Q: What is the target?

A: It is a response regulator transcription factor from the Terrabacteria group, possibly just one domain of it. The binder is a nanobody.

Q: Where does the nanobody bind? Here are the sequences.

Target: MAAGEAVYGPHVARRLKAFFTAGAGMAAKPFPELSDGEREVLRLVAAGLGNQAIAQRLHLSEKTVRNRVSTIFTKLDVANRAEAIVKARQGGLN

Starting nanobody: DVQLVESGGGLVQPGGSLRLSCAASESIASLDQIAWYRQGPGEQRELVAVITSGGSTGYADSVKGRFTISRDNAKNMVYLLMSNLRPEDTAVYYCNRDPNSPWGQGTQVTVSS

Modelled complex:
């Protein structure tokens, strides 16, 4: 059986901490470990956009988007795009 | 506008298996993702599994190791193979490309001892 923190999991615990400890006067952000740019990329991934479409939307190169997607996977401890999508939708990133 | 139609649900005993089908009205090769969702009695609809155009798959923790999502681009089909079914898997199952697209009627899965 996992430790007591496993009741919420690291992802859920980080979300709860963000809700309670985010800077005064700011709404908590889902996935506080991500930068704003990374969170926006994740939102578009979860919305069903491929890297080319994300690059066009954000006025970035596909290489830059691919690199950000890779960083997102590392920060979220996911192995692939589909797992990132699952985490994003479970974490409330619409 | 792509339409997705679910089928393959039914009544099954605990520990049993079912394969759900998601038939698309247009080519699925251009869709970046397709996912299965489910909604149990009195519950909110929840994500179950995702498959991307690149073939990567992801699963909700509650079904990991028991369910397998797959796609057949030539047939415009996405499948959900459900194994070792439990009573808590009882739900209406839906496939959709994203949560803002129109939902189909779904297919009922009932796991009953």
């Amino acid at each position: 059986m996992a430790a007591g923190e496993a009741v919420y999991g690291p992802h859920v615990a980080r979300r709860l901490k963000a809700f309670f400890t985010a800077g005064a006067g700011m709404a908590a952000k889902p996935f506080p470990e991500l930068s704003d740019g990374e969170r926006e990329v994740l939102r578009l991934v979860a919305a069903g956009l491929g890297n080319q479409a994300i690059a066009q939307r954000l006025h970035l190169s596909e290489k830059t988007v691919r690199n950000r997607v890779s960083t997102i996977f590392t920060k979220l401890d996911v192995a692939n795009r589909a797992e990132a999508i699952v985490k994003a939708r479970q974490g409330g990133l619409n | 506008d792509v339409q997705l139609v679910e089928s393959g649900g039914g009544l099954v005993q605990p520990g049993g298996s079912l394969r759900l089908s998601c038939a698309a009205s247009e080519s699925i090769a251009s869709l970046d993702q397709i996912a299965w969702y489910r909604q149990g009695p009195g519950e909110q609809r929840e994500l179950v599994a995702v498959i991307t155009s690149g073939g990567s798959t992801g699963y909700a923790d509650s079904v990991k190791g028991r369910f397998t999502i797959s796609r057949d681009n030539a047939k415009n089909m996405v499948y959900l193979l459900m194994s070792n079914l439990r009573p808590e898997d009882t739900a209406v199952y839906y496939c959709n490309r994203d949560p803002n697209s129109p939902w189909g009627q779904g297919t009922q899965v009932t796991v009953s001892s």

A: The modelled site spans the target's helical Val45 to Ala47, loop residues Gly48 to Gly50 and Asn80, and a helix running from Arg81 through Gln90. Numbering is sequential along each chain, not an antibody scheme. Every structure and effect on binding here comes from computation rather than experiment. Each candidate changes the nanobody and is compared with the reference, the best design so far.

Q: What verdict would you give Val50 to Ser, Thr52 to Ser and Gly58 to Leu, all in CDR2?

A: Very unfavourable; predicted binding drops sharply. Val50 originally rests against target Ala82 and Ile85, and Thr52 against Arg81 and Ala82. The candidate has no reliable pose. The serines may offer too little nonpolar surface, though Leu58 could also contribute.

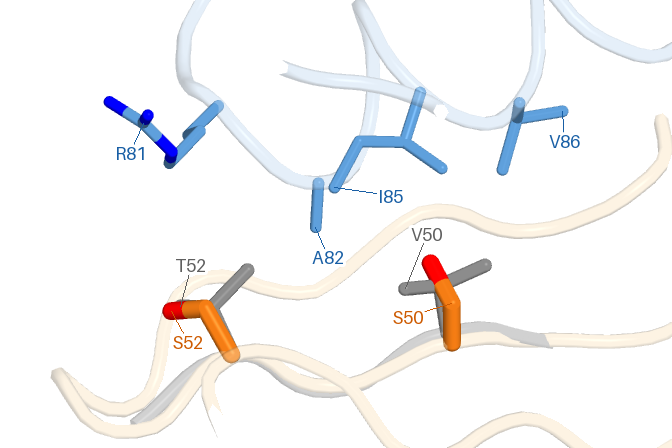
Val50 to Ser and Thr52 to Ser on the reference pose near target Ala82 and Ile85, with old side chains gray, new ones orange and target residues blue. In every panel, a dashed line is a polar contact in that particular model; only those that persist from model to model count as bonds in the text.

Q: Do Ser30 to Gly and Asp32 to Glu in CDR1, with Ser56 to Asn in CDR2, strengthen predicted binding?

A: No; it roughly matches the reference, in a different pose. Position 32 trades target Leu49 and Gly50 for Asn80. Asn56 only grazes target Val86, whereas Ser56 meets Asn80 and hydrogen-bonds to Ala82's backbone. Position 30 makes no lasting contact either way.

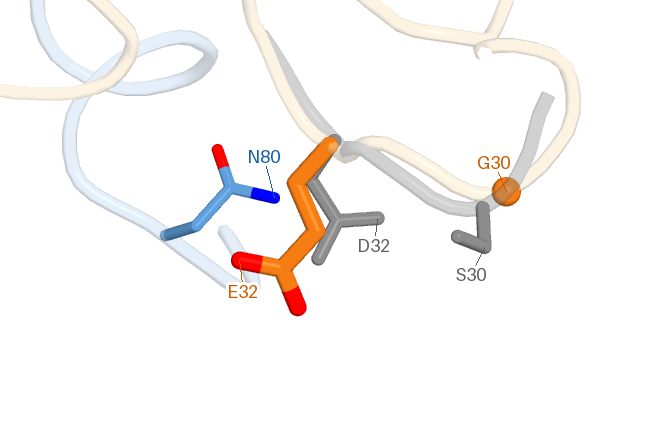
Asp32 to Glu and Ser30 to Gly near target Asn80, with the old binder laid onto the new pose.

Q: Identify the impact of Asp32 to Pro, Gln33 to Arg and, in CDR3, Arg97 to Lys.

A: Predicted binding strength decreases greatly, and placement becomes uncertain. In the reference, Asp32 hydrogen-bonds to target Gly50's backbone, and Gln33 to Val45's backbone and Arg89, while Arg97 has no steady partner. Proline cannot replace aspartate's side-chain bond, and Arg33 might repel target Arg89.

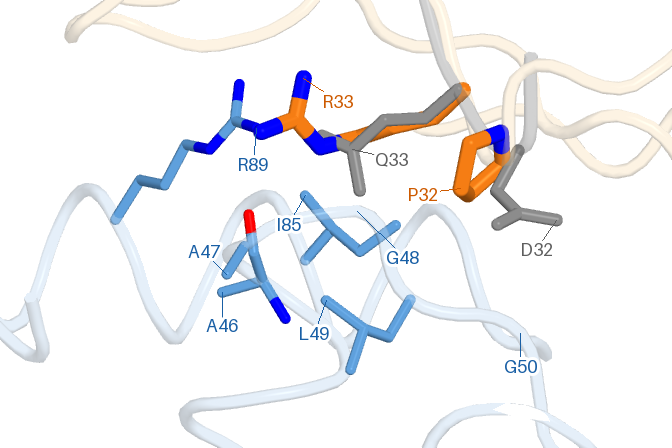
Gln33 to Arg and Asp32 to Pro on the reference pose near target Gly50 and Arg89.

Q: Does a candidate with Val50 to Pro, Thr52 to Tyr and, in CDR3, Asp98 to Asn gain or lose affinity?

A: It loses much predicted affinity, with no dependable pose. Asp98 only skims target Ala47 and Arg89, so the likelier trouble lies by Ala82, where proline could distort the binder's strand and tyrosine could crowd the target helix.

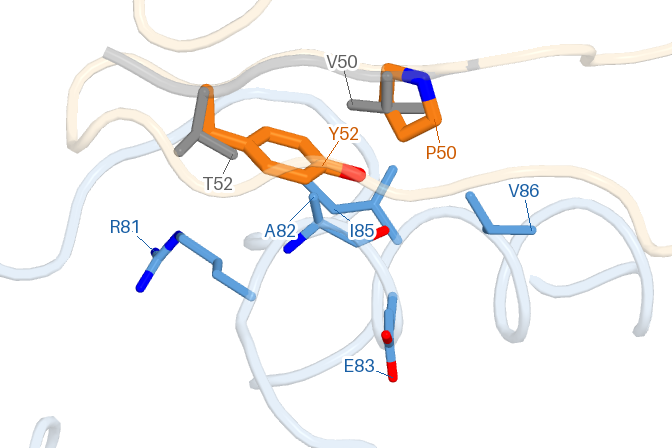
Thr52 to Tyr and Val50 to Pro on the reference pose near target Arg81, Ala82 and Ile85.

Q: What is your verdict on Gly58 to Ser with Asp98 to Arg?

A: Strongly unfavourable; expected binding goes down, and no clear pose emerges. Both original residues touch the target only lightly, so contacts explain little. Repulsion between Arg98 and target Arg89 is one possibility.

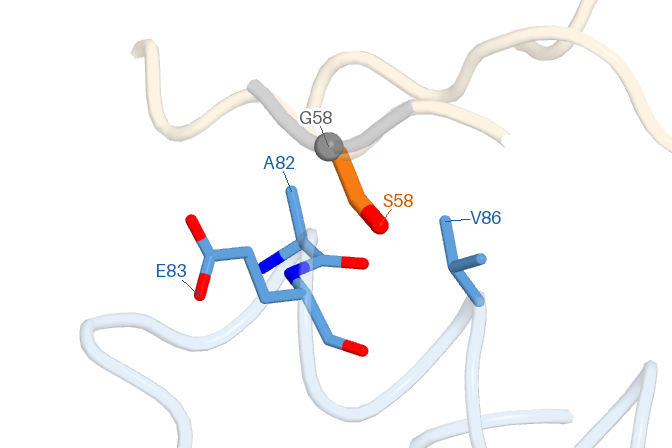
Gly58 to Ser on the reference pose near target Ala82, Glu83 and Val86.

Q: Do Thr52 to Val and Ser56 to Glu bring about stronger binding?

A: Yes, stronger binding is predicted, and this becomes the reference. Val52 keeps target Ala82 but lets go of Arg81. Glu56 still meets Asn80 and hydrogen-bonds to the backbone of Arg81 instead of Ala82. Elsewhere, Asp32 loses target Leu49 and Gln33 loses Ile85. Valine may suit the nonpolar alanine, and glutamate the helix's first turn, but their effects cannot be separated.

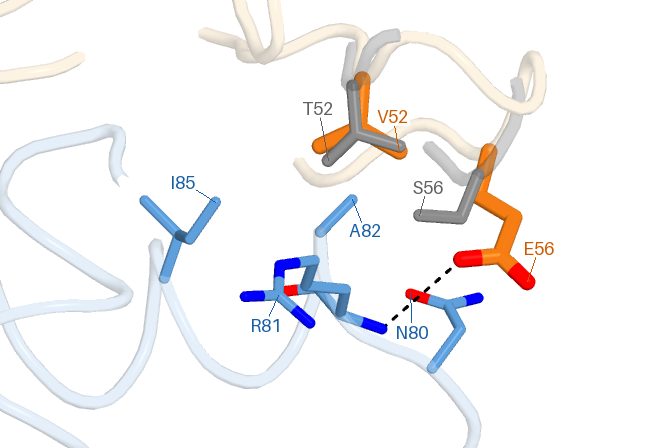
Ser56 to Glu and Thr52 to Val beside target Asn80, Arg81 and Ala82.

Q: Identify the impact of Val50 to Tyr, Val52 to Phe and Gly58 to Ala.

A: Computed binding strength falls steeply, leaving no trustworthy pose. Both valines sit against target Ala82 in the reference, and two aromatic rings probably overfill that space.

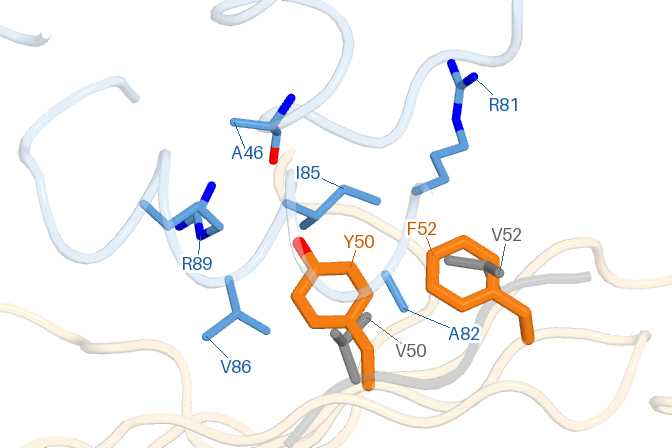
Val50 to Tyr and Val52 to Phe near target Ala82, Ile85 and Val86.

Q: Explain whether Val52 to Trp alone gains or loses affinity.

A: It loses a great deal of predicted affinity, and the pose is unresolved. This isolates position 52: where valine fits against target Ala82, tryptophan is presumably too large.

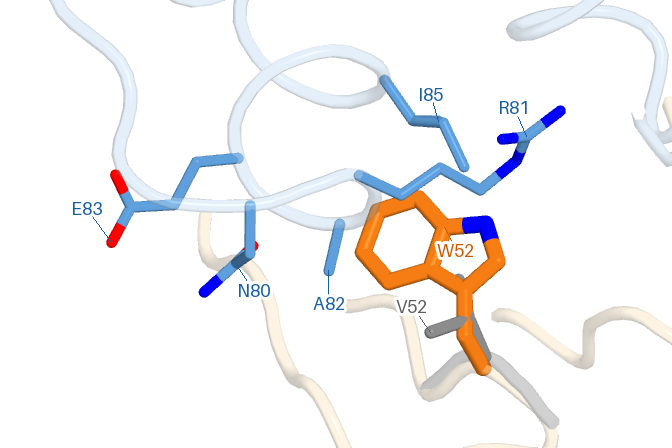
Val52 to Trp on the reference pose near target Arg81, Ala82 and Ile85.

Q: What verdict would you give Glu56 to Ala with Gly58 to Leu?

A: Very unfavourable; modelled binding goes far down, without a settled pose. Alanine's side chain cannot make Glu56's hydrogen bond to target Arg81's backbone, and leucine adds bulk where Gly58 brushes Ala82 and Val86. Either could matter.

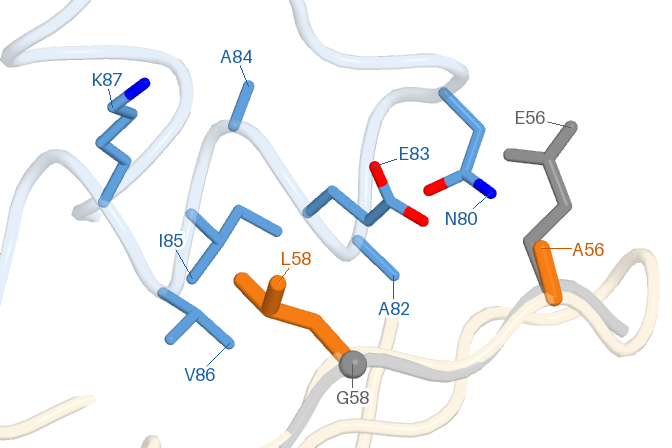
Glu56 to Ala and Gly58 to Leu on the reference pose near target Asn80, Ala82 and Val86.

Q: Does Gln33 to Glu, with Tyr59 to Phe in CDR2, strengthen binding?

A: No, predicted binding weakens. Glu33 forms a salt bridge with target Arg89 but gives up glutamine's hydrogen bond to Val45's backbone and its contact with Gly48. Position 59 grazes target Val86 either way. Placing a charge near nonpolar surface may cost more than the bridge returns.

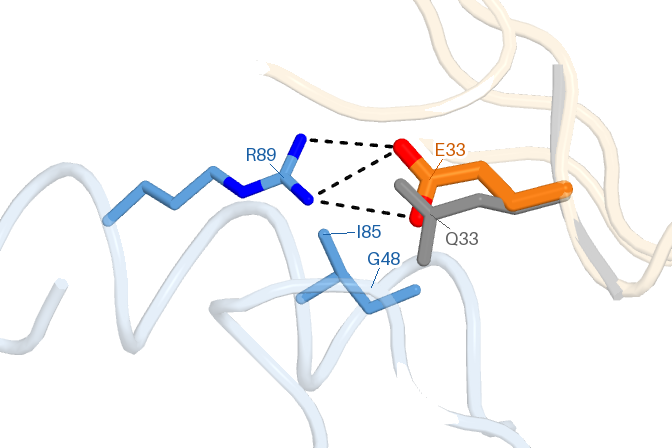
Gln33 to Glu near target Gly48, Ile85 and Arg89, with the old binder laid onto the new pose.

Q: Identify the impact of Glu56 to Gln with Gly58 to Ser.

A: Predicted binding strength decreases. Gln56 stays against target Asn80 but lacks the bond to Arg81's backbone. Ser58 makes fuller contact with target Ala82, Glu83 and Val86, and Asp98 settles against Ala47. The added contact apparently fails to offset losing the charge or hydrogen bond, although serine itself may be a liability.

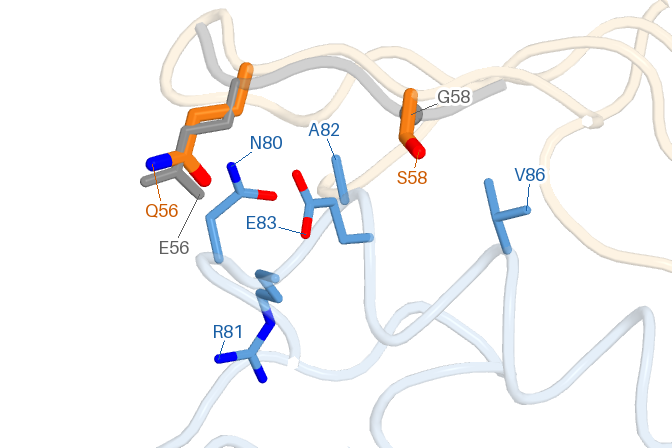
Glu56 to Gln and Gly58 to Ser beside target Asn80, Arg81 and Val86.

Q: Does Gln33 to Ile with Gly58 to Trp gain or lose affinity?

A: Neither; predicted affinity is about conserved. Ile33 lacks the bond to target Val45 but lies against Gly48, Ile85 and Arg89. Trp58 covers target Ala82, Glu83 and Val86, so bulk can fit here. Meanwhile, binder Val50 shifts from Ala82 and Ile85 to Val86, and target Arg89 loses binder Leu47 but gains a backbone hydrogen bond with Arg97. Gains and losses seem to cancel.

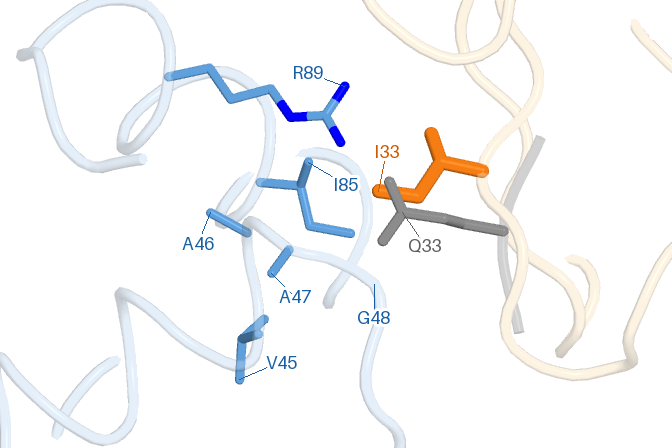
Gln33 to Ile among target Val45, Gly48, Ile85 and Arg89.

Q: What is your verdict on Asp32 to Glu alone?

A: Highly favourable; predicted binding rises sharply, and the reference now carries Glu32. Aspartate's hydrogen bond to target Gly50's backbone gives way to close contact with Gly48 and Gly50. The extra methylene may help the side chain lie along this loop. The earlier candidate containing Glu32 had different companion residues and another pose, which may have masked the benefit.

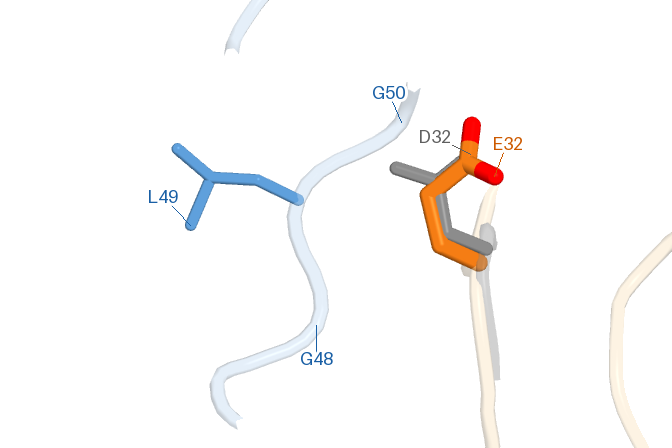
Asp32 to Glu beside target Gly48, Leu49 and Gly50.

Q: Does Pro99 to Glu, in CDR3, bring about stronger binding?

A: No, predicted binding weakens greatly. Glu99 keeps proline's contact with target Arg89 and adds a salt bridge, so these contacts do not explain the loss. Proline's rigid ring may hold CDR3 in a useful shape.

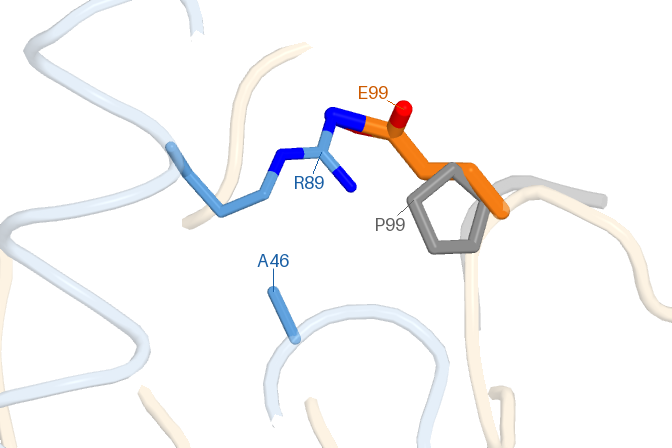
Pro99 to Glu near target Ala46 and Arg89.

Q: Identify the impact of Val50 to Gly, Gly58 to Ser and Asp98 to Val.

A: Expected binding strength decreases heavily, and the binder cannot be placed reliably. Glycine removes the side chain that meets target Ala82 and Ile85. That seems the likeliest cause, since the other two positions touch the target only faintly in the reference.

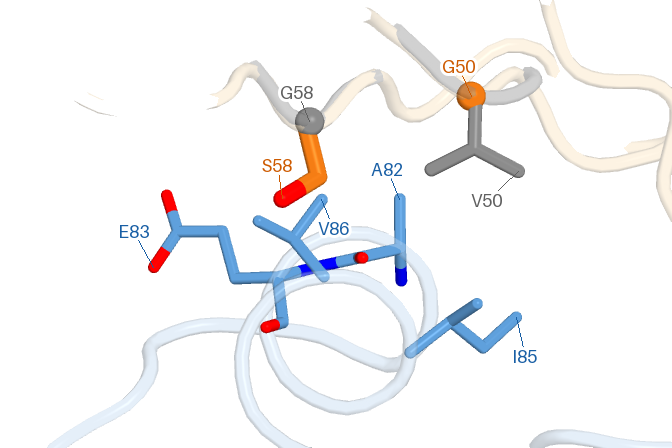
Gly58 to Ser and Val50 to Gly on the reference pose near target Ala82, Ile85 and Val86.

Q: Do Gln33 to Met, Tyr59 to Asn and Asp98 to Gly gain or lose affinity?

A: They gain predicted affinity, and all three join the reference. Met33 keeps target Gly48 and Ile85 without the bond to Val45; its flexible, nonpolar chain plausibly suits them. Positions 59 and 98 still only graze the target. Binder Asp61 gains a backbone hydrogen bond with target Gln90, and Pro99 reaches Ala47, while Glu32 loses Gly48 and Glu56 its bond to Arg81. No single change can take the credit.

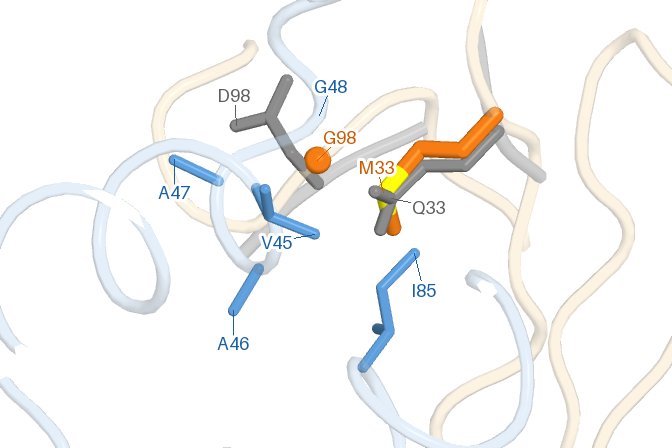
Gln33 to Met and Asp98 to Gly near target Val45, Ala47, Gly48 and Ile85.

Q: What verdict would you give Val50 to Asn, Arg97 to Asn and Pro99 to Ile?

A: Strongly unfavourable; computed binding goes down, with no credible pose. Asn50 brings a polar group to target Ala82 and Ile85, and Ile99 replaces the ring resting on Ala47 and Arg89. Either may matter more than Arg97, which only skims the target.

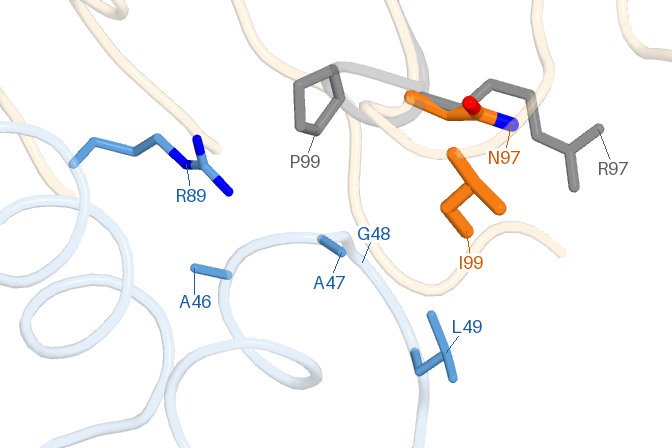
Pro99 to Ile and Arg97 to Asn on the reference pose near target Ala47, Gly48 and Arg89.

Q: Does Val52 to Phe with Gly98 to Ile strengthen binding?

A: No, predicted binding is far weaker and the pose uncertain. Phenylalanine probably crowds target Ala82, consistent with the other aromatics at position 52. Ile98 also adds bulk where glycine brushes target Ala47.

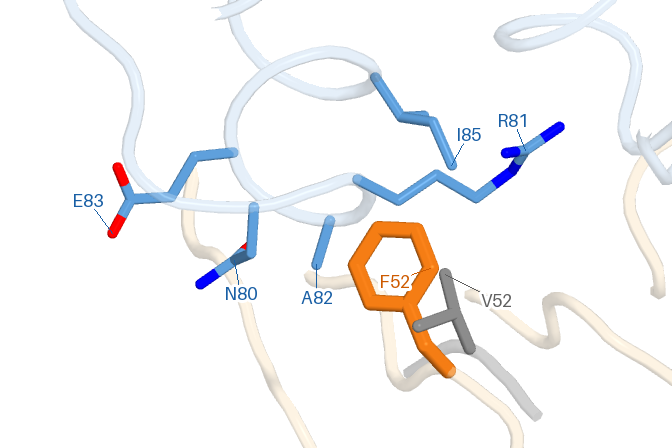
Val52 to Phe on the reference pose near target Arg81, Ala82 and Ile85.

Q: Which design is best overall?

A: The one carrying Glu32, Met33, Val52, Glu56, Asn59 and Gly98. It is predicted to bind far better than the starting nanobody, with a confidently modelled interface.

Final nanobody: DVQLVESGGGLVQPGGSLRLSCAASESIASLEMIAWYRQGPGEQRELVAVIVSGGETGNADSVKGRFTISRDNAKNMVYLLMSNLRPEDTAVYYCNRGPNSPWGQGTQVTVSS

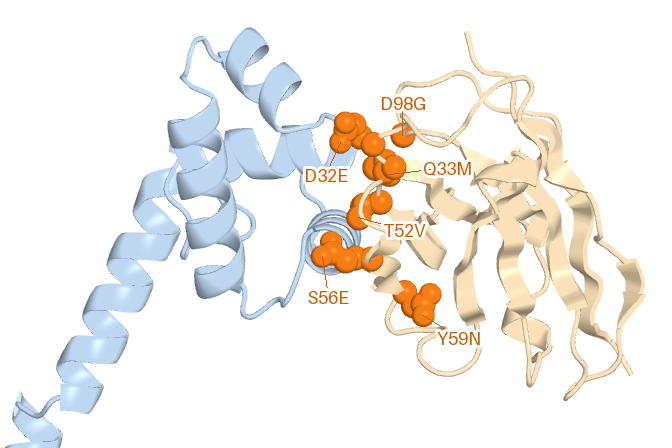
The final complex, with the target pale blue, the binder pale orange and side chains that differ from the start as orange spheres.

Q: What does this target want from a binder?

A: The predictions favour compact nonpolar side chains against its helix: Val50 on target Ala82 and Ile85, and Val52 on Ala82. They favour Glu32 along target Leu49 and Gly50, the clearest single gain, and Pro99 against Ala47 and Arg89. Met33 by target Gly48 and Ile85, and Glu56 by Asn80, are also favoured, though only in combination with other changes. The unchanged framework contributes Leu47 against target Val86 and Arg89, and Asp61 hydrogen-bonded to Gln90.

The predictions argue against aromatics at binder position 52 and against replacing Val50, although Val50 never changes alone. They also discourage adding glutamate at 33 or 99 to pair with target Arg89: both candidates make the salt bridge, yet both are predicted to bind more weakly.